Client: The target is a helix-turn-helix protein from Eubacteriales.

Target sequence: MNADYEKELGHNIRMLREKRNLTQEQLSAKLQIRNCDITRSALAKIEVGQRHLYVDEVFHLKNILKVSYDEIFPDKCNGYEE

Starting nanobody, numbered sequentially along the chain: EVQLVESGGGLVQPGGSLRLSCAASGFTSDDALESWVRQAPGKGLEWVATILVINDRTDYVDSVKGRFTISRDNAKKSLYLQMNSLRAEDTAVYYCARVDLSPGLSKYRGQGTLVTVSS

A model of the two together, with the target as the first chain:
């Protein structure tokens, strides 16, 4: 089970975290304050695509990192389906 | 078969109200978000509002806070945007959009509905 989009998503999260000068521990702590229970080790797995990131977790990450959803989601994932 | 179909656009006076609808069919995941995005004439796409499918949490761009309300009716699989206190700068084509995160990342967008705010 690998999703290349999971790795790209995780990479985006890592880059956005580093842009804010946050360690994994610091970001985990900010998530837990919002009742989003992502430990530092879980965040490490998310950032390398080894743990699925759920939409509610994305909501909290967007608000902590102060970015758009377009900055989080990979551009090259599944095309438009209509 | 998945579909997003917008409706409710039209011409409205400044200060007026309009309600946009988006009928969503064929989607099976709750690990998703639904959004309204808009494109003003000669401008790029601007994100307006998002609602989470699983728990109805919402988020808005600052310029519409207090004036626009995003909502969903899960039974009808419909997304809405209630727009109040409309201004000329709200003139745009409004798109319904959806991102599924399960079973894989998929992005969907409708064809758009035009909102014109003019005297």
């Amino acid at each position: 089970m690998n999703a290349d989009y999971e790795k790209e998503l995780g990479h985006n999260i890592r880059m956005l975290r580093e842009k804010r000068n946050l360690t994994q521990e610091q970001l985990s702590a900010k998530l837990q304050i919002r009742n989003c229970d992502i430990t530092r080790s879980a965040l490490a797995k998310i950032e390398v695509g080894q743990r699925h990131l759920y939409v509610d977790e994305v909501f909290h990450l967007k608000n902590i990192l102060k970015v758009s959803y377009d900055e989080i989601f990979p551009d090259k994932c599944n095309g438009y389906e209509e | 078969e998945v579909q997003l179909v917008e409706s409710g656009g039209g011409l409205v006076q400044p200060g007026g109200s309009l309600r946009l609808s988006c009928a969503a069919s064929g989607f099976t995941s709750d690990d998703a978000l639904e959004s309204w995005v808009r494109q003003a004439p000669g401008k790029g796409l601007e994100w307006v509002a998002t609602i989470l499918v699983i728990n109805d949490r919402t988020d808005y761009v600052d310029s519409v806070k207090g004036r626009f309300t995003i909502s969903r009716d899960n039974a009808k699989k419909s997304l809405y945007l209630q727009m109040n206190s409309l201004r000329a700068e709200d003139t745009a084509v409004y798109y319904c959009a959806r991102v599924d995160l399960s079973p894989g990342l998929s992005k969907y967008r409708g064809q758009g509905t035009l909102v014109t705010v003019s005297s």

Consultant: All the structures and outcomes here come from computation, and none from experiment.

Client: How does the S106R mutant stack up against the starting design on binding?

Consultant: Roughly level, by prediction. S106, in the binder's CDR3, only grazes target N78, and arginine finds no lasting partner. The backbone of binder P103 gains a hydrogen bond to target N2, without evident benefit. Serine stays.

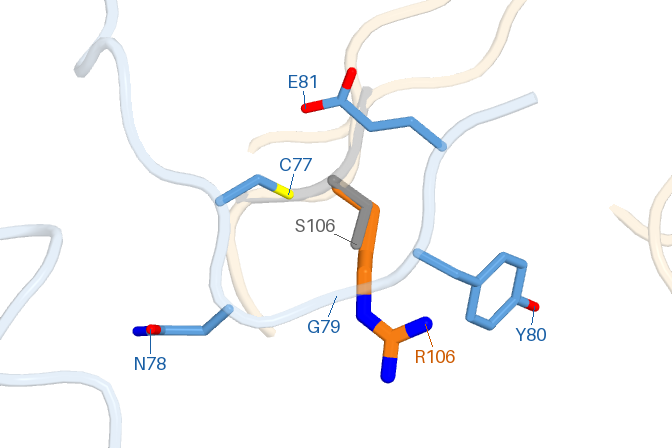
S106R beside target C77 through E81, with the old side chain gray, the new one orange and target residues blue. Only one of the repeated predictions is pictured each time, with dashes for its possible hydrogen bonds; only those that persist from model to model count as bonds in the text.

Client: With Y108F, would you call the result a stronger or weaker binder?

Consultant: Neither; predicted binding is comparable. The CDR3 tyrosine rests against target E81, while phenylalanine just brushes target Y80. The hydroxyl seems dispensable, but the swap isn't kept.

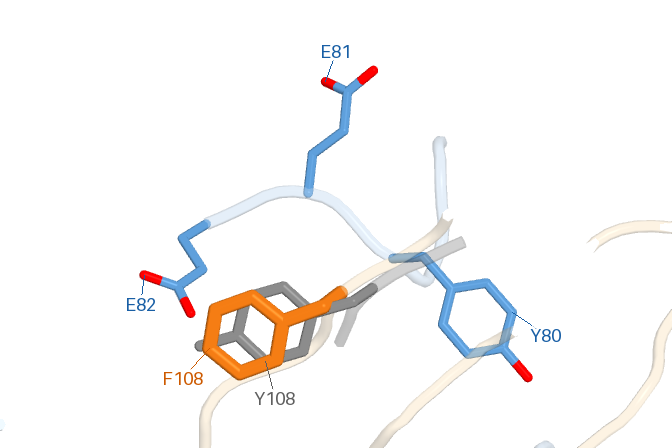
Y108F with target Y80, E81 and E82.

Client: Would the L101I mutant bind less well than the best design so far?

Consultant: Yes, it is predicted to bind less well. Both side chains at this CDR3 position meet target Y54, V55 and F73, and binder D31 even adds contact with V55, so the contacts don't explain the loss. Isoleucine branches closer to the backbone and may fit less comfortably.

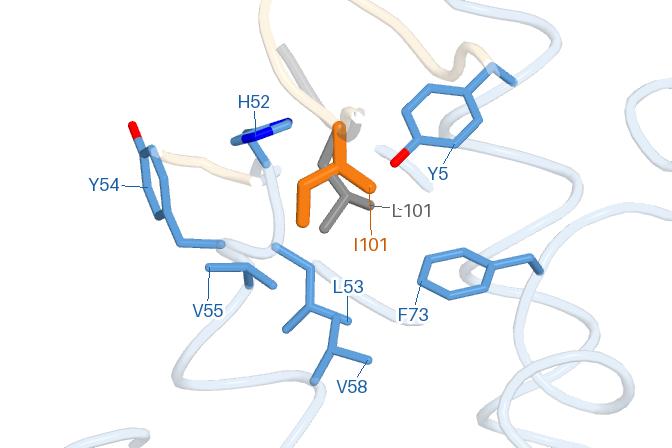
L101I among target Y5, H52 through V55, V58 and F73.

Client: How does D59Y look for binding?

Consultant: Very poor; predicted binding deteriorates sharply. D59, in CDR2, forms a salt bridge with target K62. Tyrosine removes the charge and adds bulk, either of which could hurt, but the mutant can't be placed reliably on the target, so its contacts are unknown.

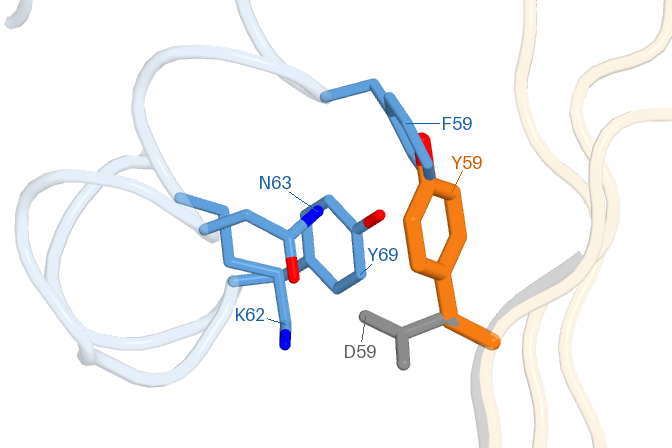
D59Y laid onto the earlier design's pose, with target F59, K62, N63 and Y69.

Client: True or false: relative to the best design so far, Y108N would favor binding.

Consultant: False; it is expected to disfavor binding. Tyrosine's contact with target E81 goes, and asparagine makes no stable replacement. Since phenylalanine is tolerated, the broad ring is probably what counts here.

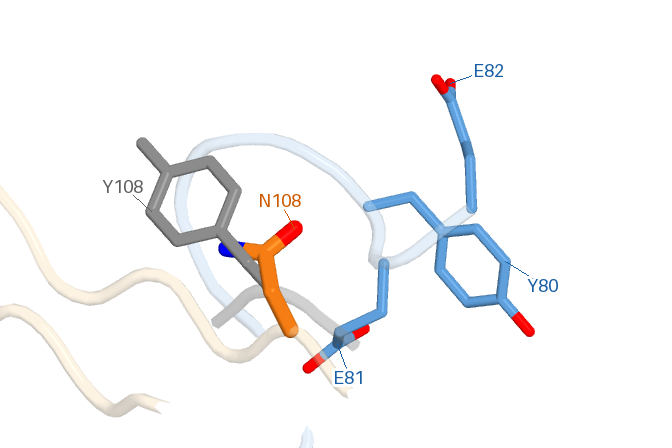
Y108N with target Y80, E81 and E82.

Client: How does G104L compare with the best design so far?

Consultant: Ahead of it in predicted binding, so L104 is carried forward. The CDR3 glycine only skims target Y5, whereas leucine lies against target N2 and N78. Its binder neighbor L105 also gains a backbone-to-backbone hydrogen bond with N78. The added side chain plausibly fills space between the target's two terminal stretches and helps seat the loop.

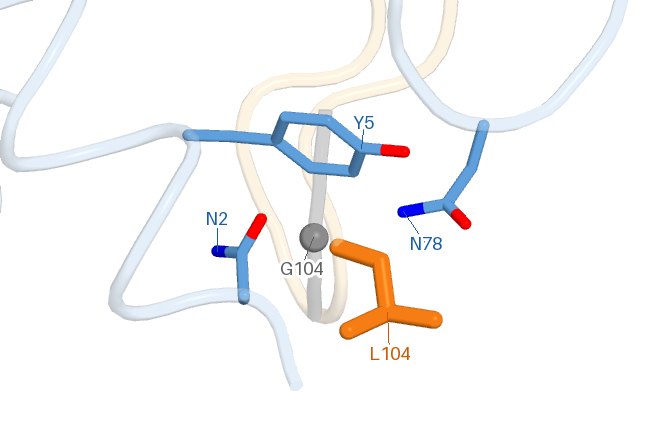
G104L with target N2, Y5 and N78.

Client: Would D59K make a stronger or weaker binder?

Consultant: Much weaker, in the prediction. In the current design, binder D59 touches target F59, hydrogen-bonds to N63 and pairs with K62. The mutant has no dependable bound arrangement. Lysine would set one positive charge against another, and together with D59Y this suggests the site needs the negative charge.

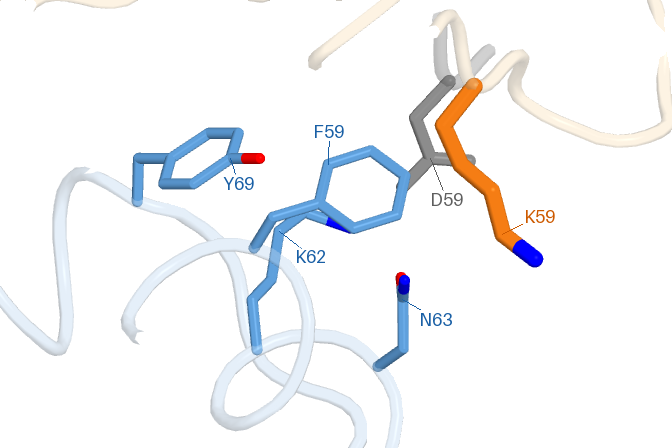
D59K with target F59, K62, N63 and Y69.

Client: Would the L101F mutant bind less well than the best design so far?

Consultant: Yes, far less well, as modelled. Phenylalanine keeps leucine's contacts with target Y54, V55 and F73, reaches V58 and adds a backbone hydrogen bond to H52. Binder D31 and L104 pick up contacts too. However, binder D31 loses its hydrogen bond to target H52, binder R57 loses its own to target H60, and framework W47 leaves target K62. The larger ring may wedge itself in at the expense of the surrounding interface.

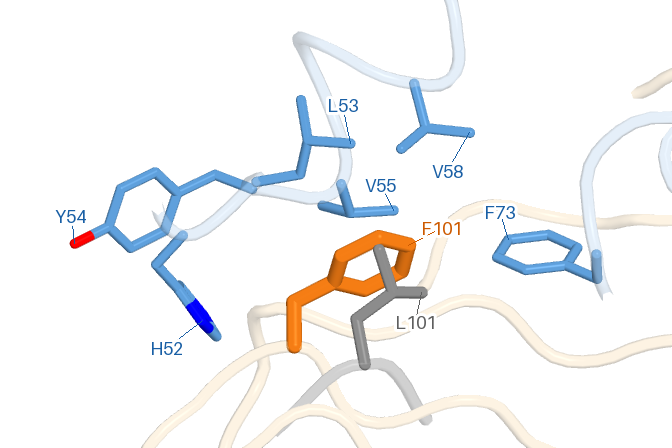
L101F among target H52 through V55, V58 and F73.

Client: How does P103G look for binding?

Consultant: Poor; computed binding deteriorates. This CDR3 proline hardly reaches target N2, and glycine holds no contact. The losses show up nearby: binder S102 gives up its hydrogen bond to target H52, while binder S106 and K107 lose contacts with target N78. Proline restricts the backbone and glycine frees it, so P103 probably holds the loop in shape.

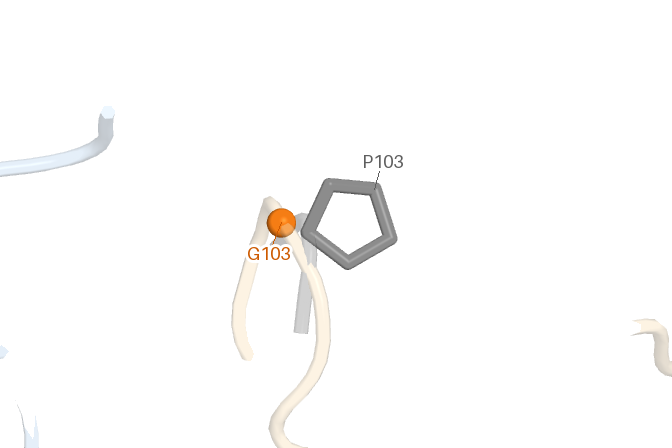
P103G, with no target residue close enough to be drawn.

Client: True or false: L105S would favor binding.

Consultant: False; it is predicted to disfavor binding heavily. L105, in CDR3, nestles among target Y5, F73, P74 and C77, with its backbone hydrogen-bonded to N2 and N78. Serine retains only Y5, and binder L33, L104 and S106 also lose contacts. A new salt bridge from binder K107 to target D70 doesn't compensate. Serine is likely too small and polar for this hydrophobic patch.

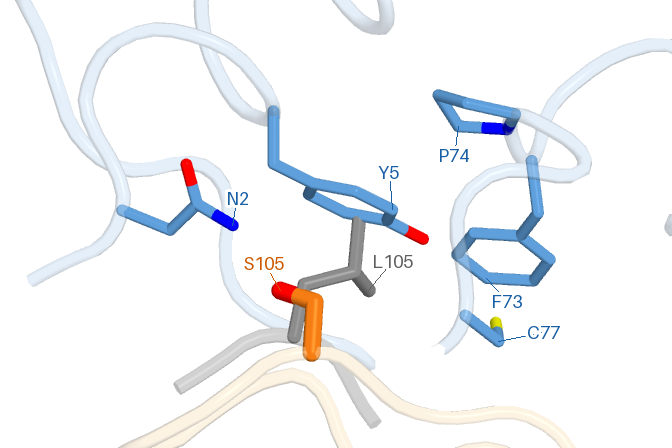
L105S with target N2, Y5, F73, P74 and C77.

Client: How does L101Y stack up against the best design so far?

Consultant: Far behind it in predicted binding. Leucine sits against target Y54, V55 and F73, but the tyrosine mutant yields no trustworthy complex to compare. Given the phenylalanine result, an aromatic ring is probably too bulky here.

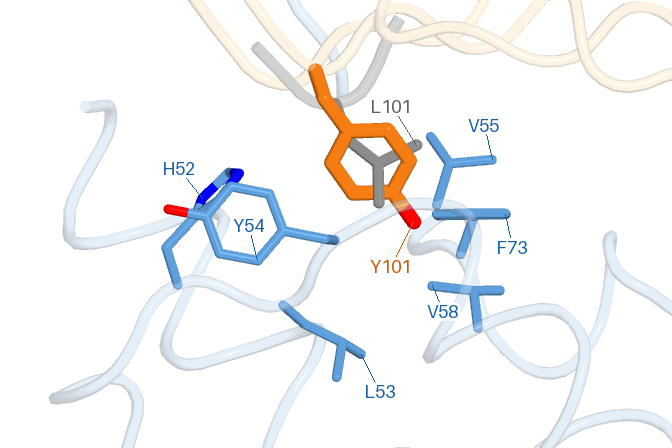
L101Y among target H52 through V55, V58 and F73.

Client: If D31Y were made, would you expect a stronger or weaker binder?

Consultant: A much weaker one is predicted. D31, in CDR1, lies against target Y54 and hydrogen-bonds to target H52 and the backbone of V55. A compact carboxylate suits such hydrogen-bond donors, and a long aromatic side chain is unlikely to reproduce that geometry. The mutant's placement is too uncertain to check.

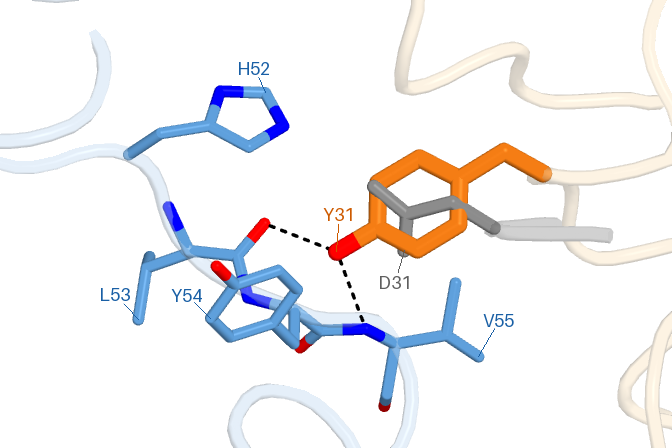
D31Y with target H52, L53, Y54 and V55.

Client: Would L105M bind less well than the best design so far?

Consultant: No, about as well, by prediction. Methionine keeps target Y5, P74 and C77, trades F73 for L9, and preserves the backbone-to-backbone bond with N78. The hydrogen bond to target N2 goes, as does that between binder D59 and target N63. A flexible hydrophobic side chain of similar size apparently does the job, though leucine stays.

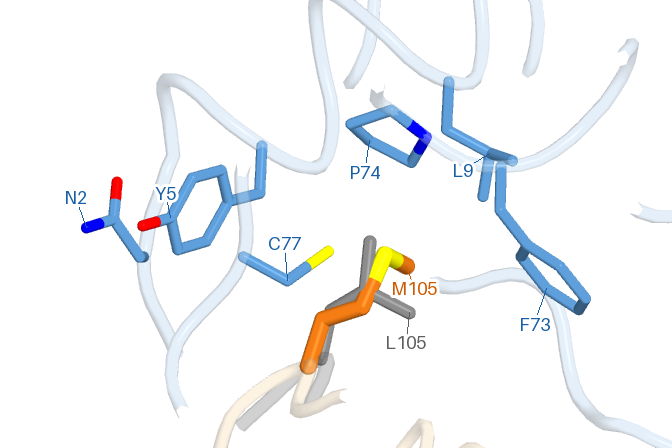
L105M with target N2, Y5, L9, F73, P74 and C77.

Client: How does the R57D swap look?

Consultant: Very poor; modelled binding falls steeply. R57, in CDR2, forms a salt bridge with target D56, lies along F59 and hydrogen-bonds to H60. No reliable binding mode emerges for the mutant. Aspartate presumably lacks the reach, and it would bring a negative charge toward target D56.

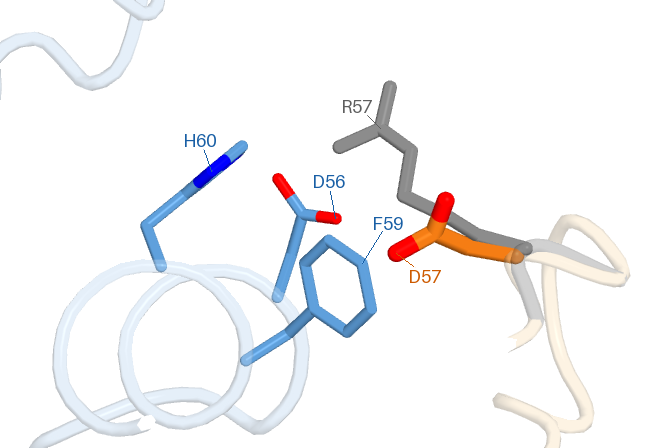
R57D laid onto the earlier design's pose, with target D56, F59 and H60.

Client: True or false: Y108A would favor binding over the best design so far.

Consultant: False; it is computed to disfavor binding. Binder Y108 now rests on target G79, and alanine has no persistent contact. Binder W47 also parts from target K62, and binder D59 and K107 lose hydrogen bonds to target N63 and N78, respectively. This again suggests that a ring helps at 108.

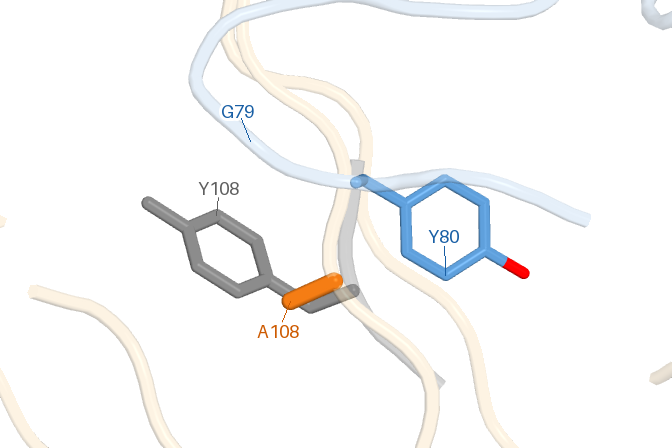
Y108A with target G79 and Y80.

Client: Where does the D30T mutant stand against the best design so far?

Consultant: Ahead of it in predicted binding, so T30 is carried forward with L104. Either residue at this CDR1 position only brushes target V55. Meanwhile, target D56 loses its hydrogen bond with binder N55 and its salt bridge with binder R57, and binder D59 loses its bond to target N63. The contacts don't explain the gain.

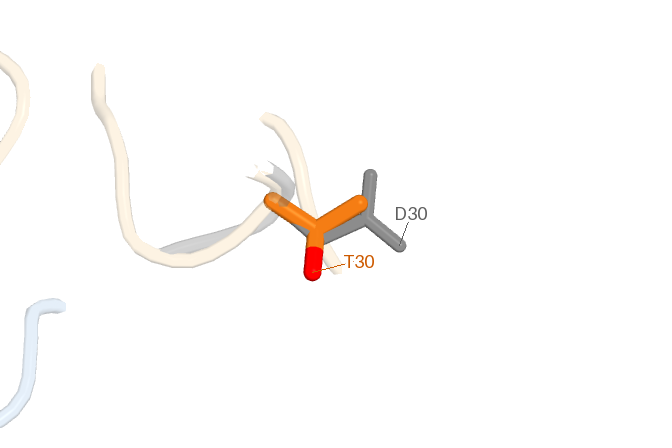
D30T, with no target residue near enough to be drawn.

Client: Would you call the L104Y mutant a stronger or weaker binder?

Consultant: Weaker, according to the prediction. Leucine engages target N2 and N78, while tyrosine merely grazes N2, and binder L105 loses its backbone hydrogen bonds to both. Leucine outdoes glycine and tyrosine alike, which suggests a space suited to a medium-sized side chain.

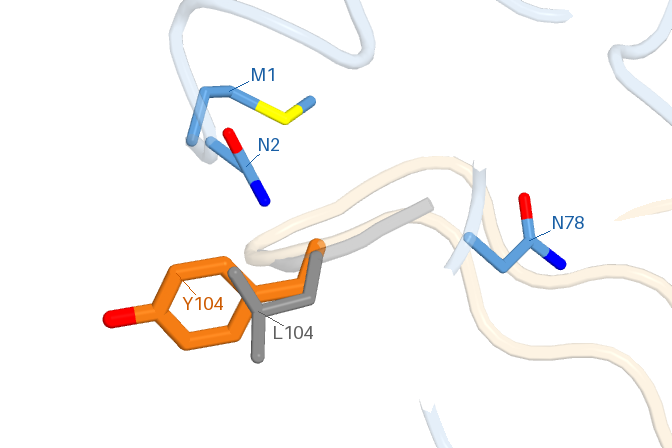
L104Y with target M1, N2 and N78.

Client: Would D31L bind less well than the best design so far?

Consultant: Yes, it is expected to bind far less well. Leucine is close to aspartate in shape, but its side chain can't hydrogen-bond to target H52 or the V55 backbone. The mutant has no credible docked structure, yet alongside D31Y it points to a need for those polar bonds.

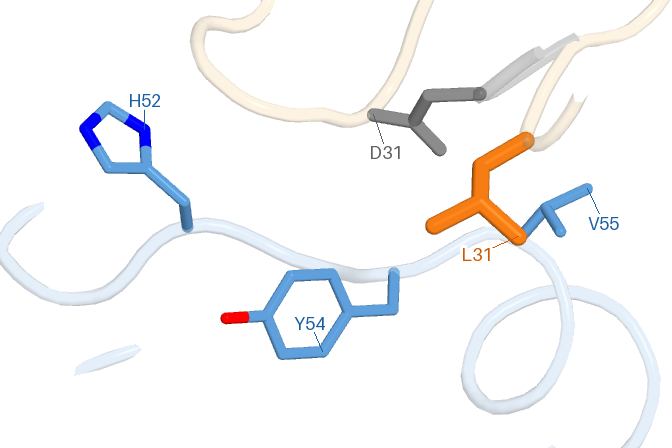
D31L with target H52, Y54 and V55.

Client: How does L101F look with T30 in place?

Consultant: Very poor; predicted binding again drops sharply. The ring still adds target V58 and a backbone hydrogen bond to H52 to leucine's contacts, and framework W47 and R109 gain contacts with target S68 and Y80. But binder D31 and S102 lose their hydrogen bonds to target H52, and binder L104 leaves target N78. The D31 bond breaks in both backgrounds, consistent with crowding around H52.

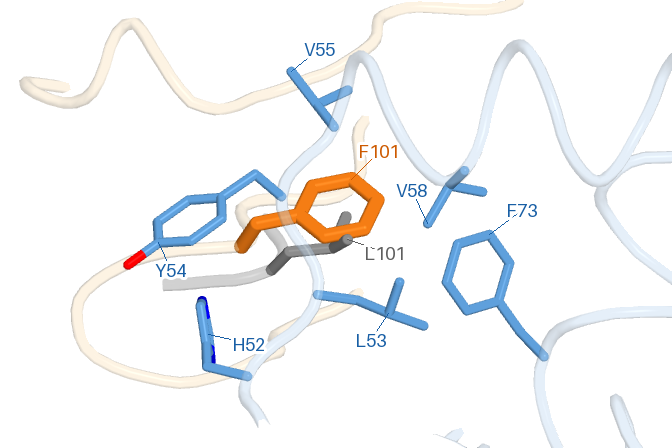
L101F with target H52 through V55, V58 and F73.

Client: Which design is best overall?

Consultant: The one carrying G104L and D30T. It is predicted to bind far better than the start, with moderate confidence in the modelled interface.

Its sequence is: EVQLVESGGGLVQPGGSLRLSCAASGFTSTDALESWVRQAPGKGLEWVATILVINDRTDYVDSVKGRFTISRDNAKKSLYLQMNSLRAEDTAVYYCARVDLSPLLSKYRGQGTLVTVSS

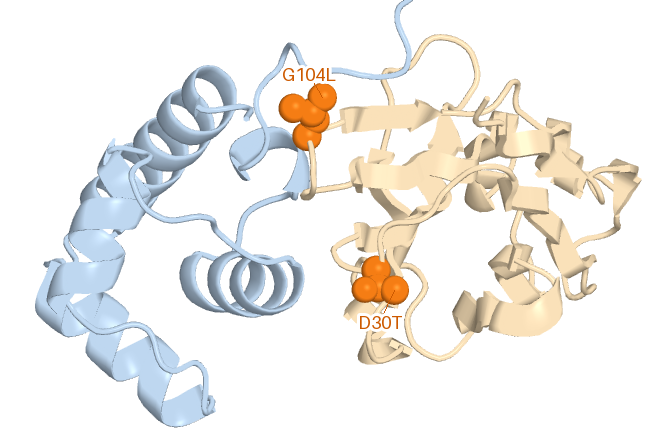
The whole final complex, with the target pale blue, the binder pale orange and the side chains from D30T and G104L as orange spheres.

Client: What does this target want from a binder?

Consultant: The predictions favor a hydrophobic center of aliphatic side chains. Binder L33, V99, L101 and L105 gather around target F73, with binder W47 and T50 against target Y69, though of these only 101 and 105 are varied here. Position 101 prefers leucine to isoleucine, and especially to aromatic rings. Position 105 accepts leucine or methionine and fares badly with serine.

Around that center, they favor matched polar groups: binder D31 for target H52 and the V55 backbone, binder D59 for target K62, and binder R57 along target F59 and H60, even without its salt bridge. In CDR3 they favor proline at 103, leucine at 104 and an aromatic ring at 108. Threonine is preferred to aspartate at 30, for unclear reasons.

They argue against reversing the charge at binder 57 or 59, putting hydrophobic or aromatic groups in place of the anchoring aspartates, loosening CDR3 at 103, and adding bulk at 101 or 104 that costs neighboring residues their hydrogen bonds.